Scientist: The target is a bacteriophage protein from Burkholderiaceae.

Its sequence: MEGKSSCLAGPRTMLPLTHIDARDTEMTIETLAARFQKSKGQPIQLGSDTVCAMYQMPISAGGHVLRILRASAKANPVQGLRLKIGGGELLINGQILSDIVLWADNSPKEVAVSISATKDTVLKIWNVWSIGGAMNAWIGNAGMLVAETDDNIWLRCSDGIGDVDFSDLVVSVDLHSDVGSI

The starting minibinder, 74 residues long: VDEEYRVVVEVSRDKNDDQNELFFTIRIYDLDGTLVLEAYLMHFYDDDEEEIETDATLILPDGKYIPLRIIVEN

Where is the site?

Colleague: It spans helix, strand and loop residues. All structures and outcomes here come from computation, not from measurements of affinity. Binder strand 3 runs along target W138, I139 and G140, with backbone hydrogen bonds from Y40 and M42. Strand 4 meets target I131, N136 and I161, while binder D46 forms salt bridges with target K84 and K124.

Scientist: What comes of the first trial, F44W in strand 3 with L58F in strand 4?

Colleague: Computed binding goes down. The larger W44 keeps the packing on target A53, M54 and W138 and adds G41, but F58 finds no stable partner. The binder shifts, losing hydrogen bonds to the backbone of target G41 and G140. Either replacement could be responsible, and the start remains the incumbent, our best design so far.

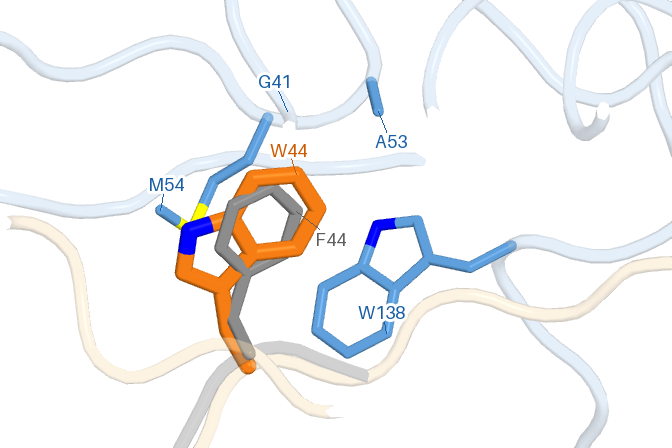
F44W is shown with target G41, A53, M54 and W138, with the old side chain gray, the new orange and target residues blue. These views use one predicted model apiece and draw its polar contacts as dashes; only those that persist from model to model count as bonds in the text.

Scientist: And F44L with L58N?

Colleague: The predicted effect is strongly negative. The model cannot place this binder reliably, so there are no new contacts to compare. Losing the aromatic ring against target M54 and W138 may matter, as may asparagine's poor fit to strands.

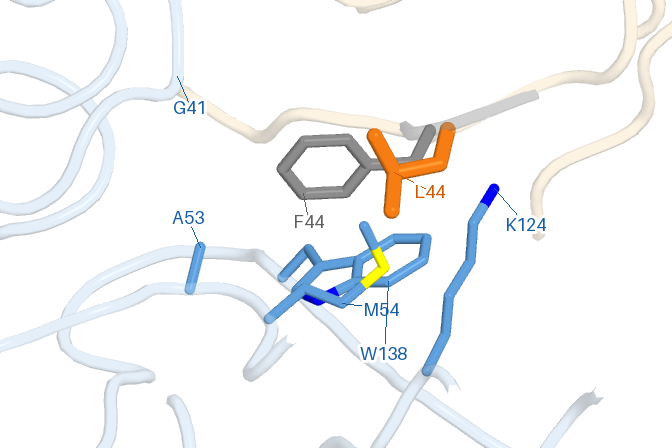
F44L is laid onto the earlier pose, near target A53, M54 and W138.

Scientist: What about L41M in strand 3 and D55Q in strand 4?

Colleague: The pair is computed to be favorable and enters the incumbent. M41 keeps leucine's contact with target I139 but not W138. Where D55 only grazed target M135, the longer, neutral Q55 hydrogen-bonds to its backbone. Binder M42 and F44 also gain packing as the pose shifts. The replacements' contributions cannot be separated.

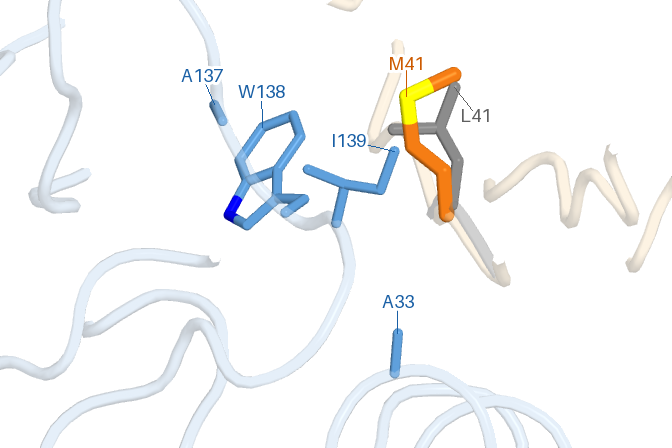
L41M appears with target A33, A137, W138 and I139.

Scientist: How does Y40A in strand 3 fare?

Colleague: It is predicted to be tolerated, and the incumbent stays. Alanine loses the packing on target A33 but keeps A34 and the backbone hydrogen bond with G140, while binder A39 gains target I139. The ring seems dispensable.

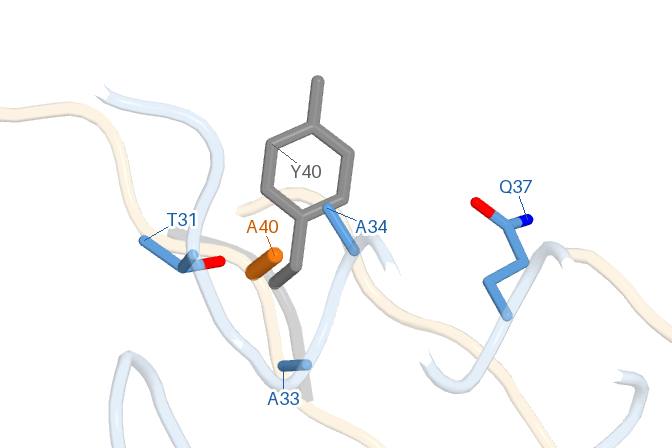
Y40A is shown beside target T31, A33, A34 and Q37.

Scientist: And M41D next door?

Colleague: Computed binding falls sharply, and no reliable pose emerges. Methionine lay against target I139, so the likely problem is a charge where the target offers a nonpolar surface.

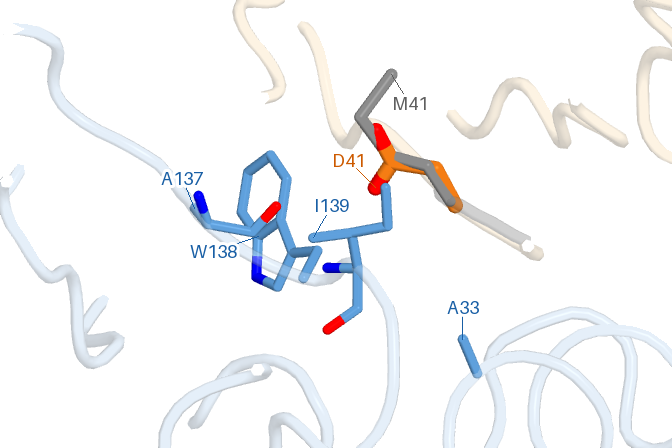
M41D is drawn with target A33, A137, W138 and I139.

Scientist: What happens with D14W in a loop, plus L58F?

Colleague: That design is less likely to bind, by the model. W14 rests against target K40 as aspartate did, and F58 packs more fully on target I139. However, binder T57 loses a hydrogen bond to target N136, and F44 loses target G41, which may outweigh the added packing.

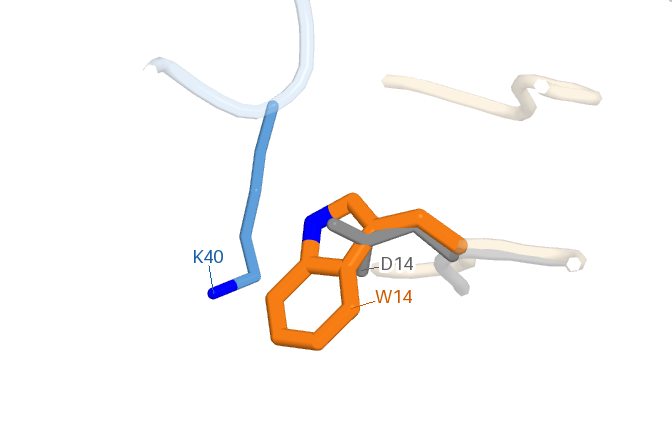
D14W is shown with target K40.

Scientist: How about the loop replacement Q19E with L58M?

Colleague: The predicted effect is neutral, so neither is kept. E19 preserves the hydrogen bond to target Q42. M58 packs against target I139, which leucine only brushed, without evident benefit.

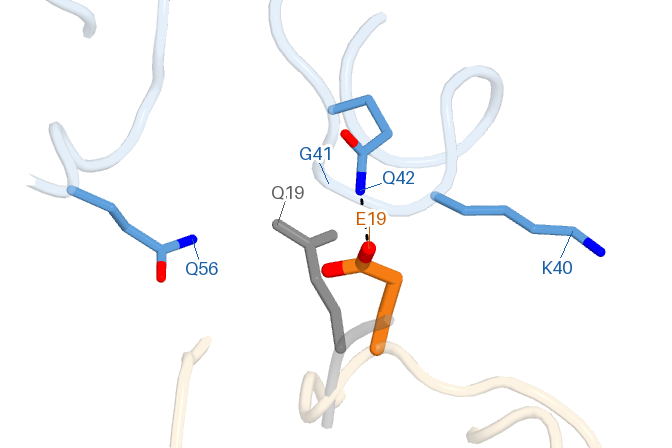
Q19E appears near target K40, G41, Q42 and Q56.

Scientist: What do E21I and F24I do in strand 2?

Colleague: Computed binding goes up, and both join the incumbent. Position 21 still only skims target K40 and G41, but I24 makes a backbone hydrogen bond to target Q37, where F24 had no stable contact. Binder Y40 and M41 also engage Q37, while M42 and F44 lose some packing. Isoleucine favors strands, so the pair may help by repositioning the backbone.

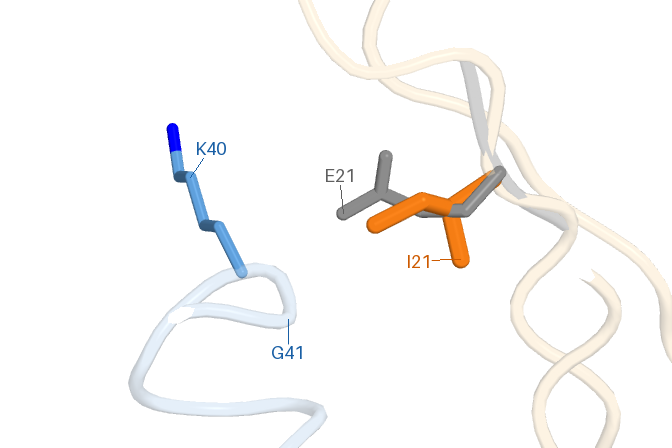
E21I is shown near target K40 and G41, with the old binder laid onto the new pose.

Scientist: And V1M at the terminus with V9I in strand 1?

Colleague: Computed binding holds level, and the incumbent stands. Neither position has a lasting target contact before or after. New contacts from binder loop residues N16 and Q19 may offset losses at target Q37.

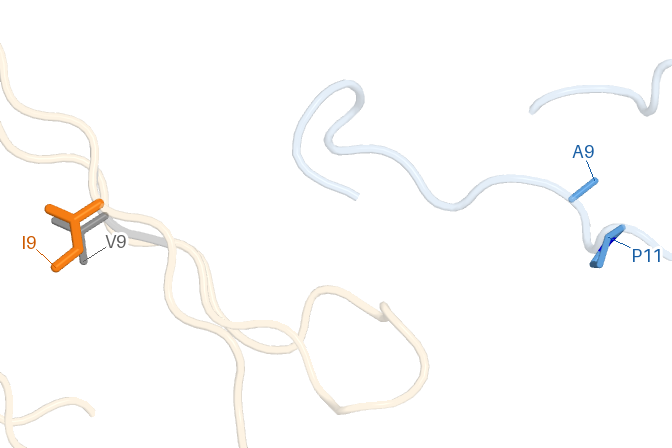
V9I is drawn with target A9 and P11.

Scientist: What does the trial of Q19Y with Q55I show?

Colleague: They are predicted to be tolerated, but are not carried forward. Y19 keeps the bond to target Q42 and adds hydrogen bonds to the backbone of K40, G41 and Q42. The nonpolar I55 loses glutamine's bond to target M135, so gains and losses may cancel.

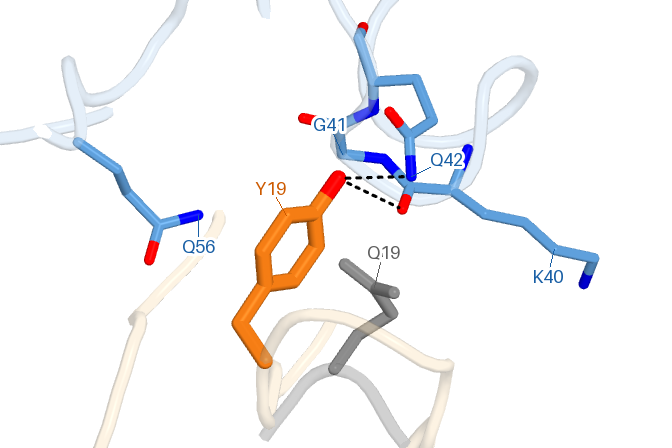
Q19Y appears with target K40, G41, Q42 and Q56, with the old binder laid onto the new pose.

Scientist: Suppose V9I comes with H43S in strand 3?

Colleague: The design is about as likely to bind, by the model, and the incumbent remains. I9 again has no stable partner, and the small serine only grazes target W138, where histidine packed. That packing appears nonessential.

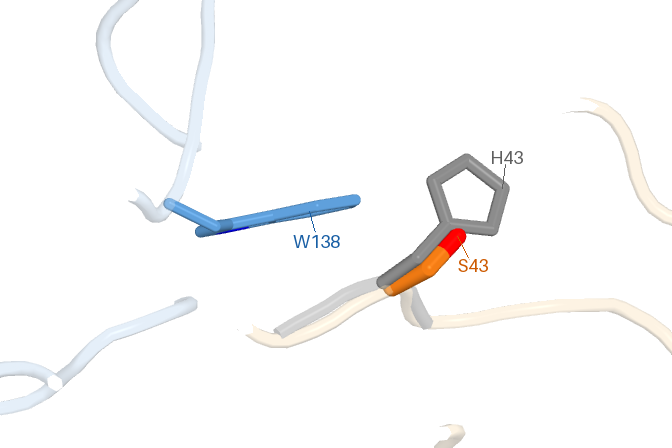
H43S is shown beside target W138.

Scientist: What about R69H in strand 5?

Colleague: Computed binding is essentially unchanged, so arginine stays. It has no lasting target contact and histidine merely brushes target C7, consistent with a peripheral position.

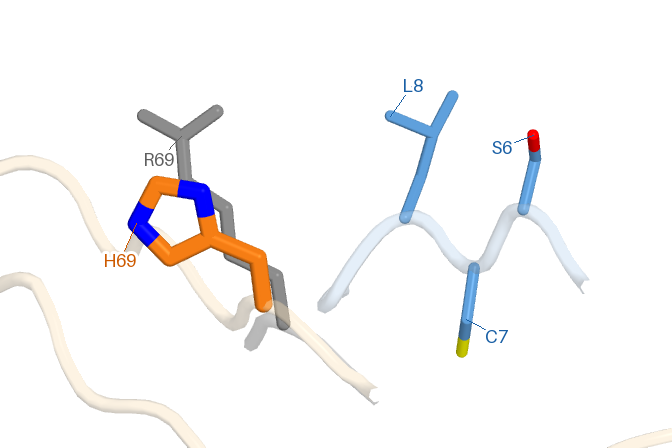
R69H is drawn with target S6, C7 and L8.

Scientist: And R69A with the loop replacement R13Y?

Colleague: This pair is computed to be unfavorable. Neither position holds the target before or after, but the pose shifts and binder I24, Y40 and M41 lose target Q37. The effect seems indirect, and those losses are an incomplete explanation, since they also occur in the neutral V1M and V9I trial.

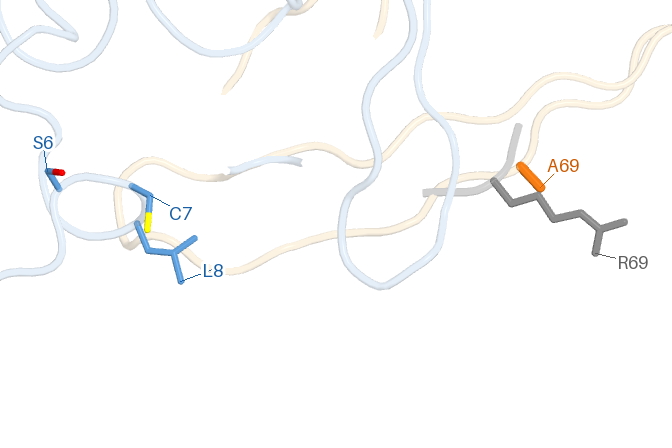
R69A appears with target S6, C7 and L8.

Scientist: How do E38N in strand 3 and V72S in strand 5 fare?

Colleague: They are predicted to be severely damaging. Neither the old nor the new residues contact the target steadily, and binder A39 losing target I139 hardly explains so large a drop. The binder's own sheet may be weakened.

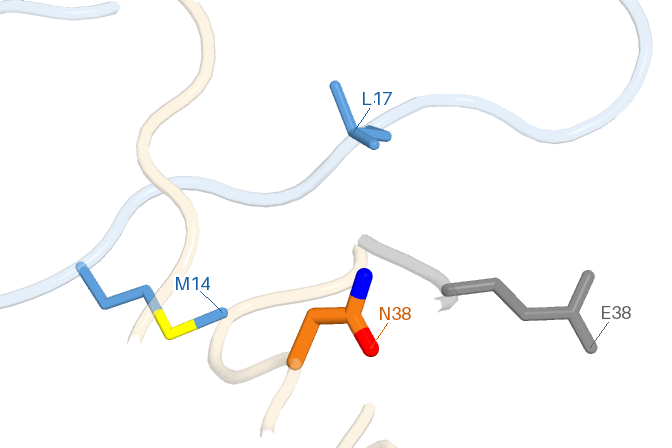
E38N is shown with target M14 and L17, with the old binder laid onto the new pose.

Scientist: What does M42L do in strand 3?

Colleague: The predicted effect is positive, making this the incumbent. Leucine keeps methionine's packing on target F36 and backbone hydrogen bond with W138, and adds A33 and Q37. Its branched shape probably fits this helix face better, although binder I59 loses target I131.

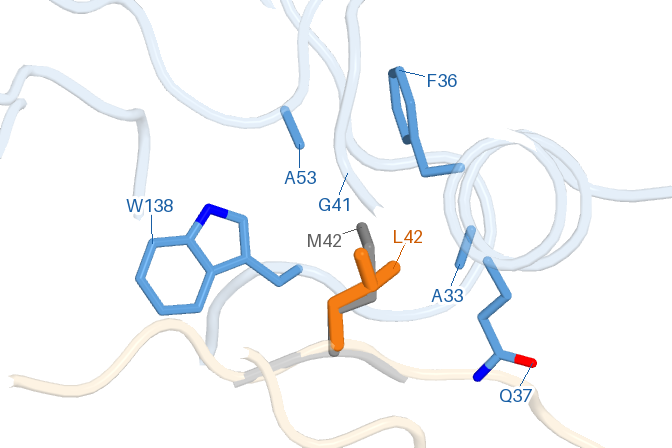
M42L is drawn among target A33, F36, Q37 and W138.

Scientist: And Y40A on this background?

Colleague: The predicted effect is again neutral, and tyrosine stays. Alanine loses target Q37 but keeps A33, A34 and the backbone bond with G140, suggesting that the main chain matters more here than the ring.

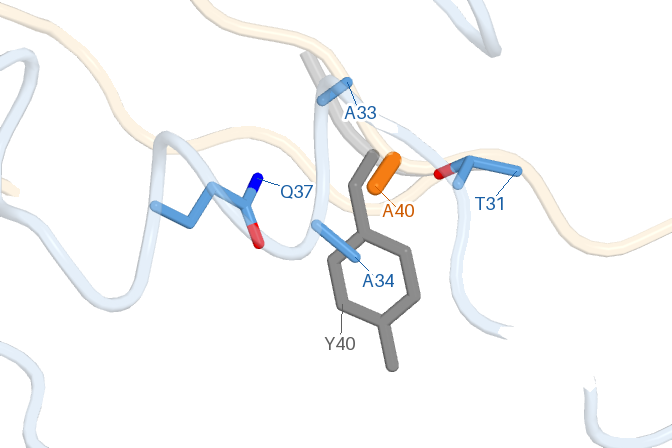
Y40A appears beside target T31, A33, A34 and Q37.

Scientist: Which design is best overall?

Colleague: The one carrying E21I, F24I, L41M, M42L and D55Q. Its interface is confidently predicted, and it is far more likely to bind than the start, by the model.

Its sequence: VDEEYRVVVEVSRDKNDDQNILFITIRIYDLDGTLVLEAYMLHFYDDDEEEIETQATLILPDGKYIPLRIIVEN

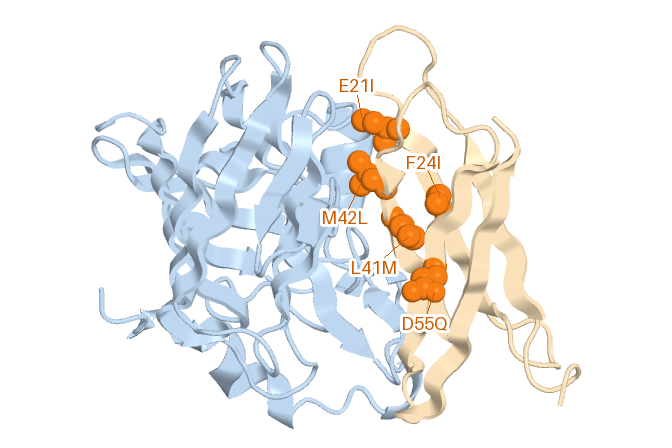
The final complex shows the target in pale blue and the binder in pale orange, with side chains changed from the start as orange spheres.

Scientist: So what does this target want from a binder?

Colleague: The predictions favor a strand whose backbone at positions 40 and 42 pairs with target G140 and W138. Along it they favor nonpolar side chains: methionine at 41 against target I139, leucine at 42 against the helix, and probably phenylalanine at 44 against target A53, M54 and W138. Positions 40 and 43 accept small residues.

Around that core, the favored design hydrogen-bonds to target Q37 through the backbone at 24 and 41, and to target M135 and N136 through Q55 and T57. Its acidic D46 and E49 meet target lysines. The predictions argue against aspartate at 41 and, less specifically because the replacements came in pairs, against changing F44, placing phenylalanine at 58, removing both R13 and R69, or combining E38N with V72S.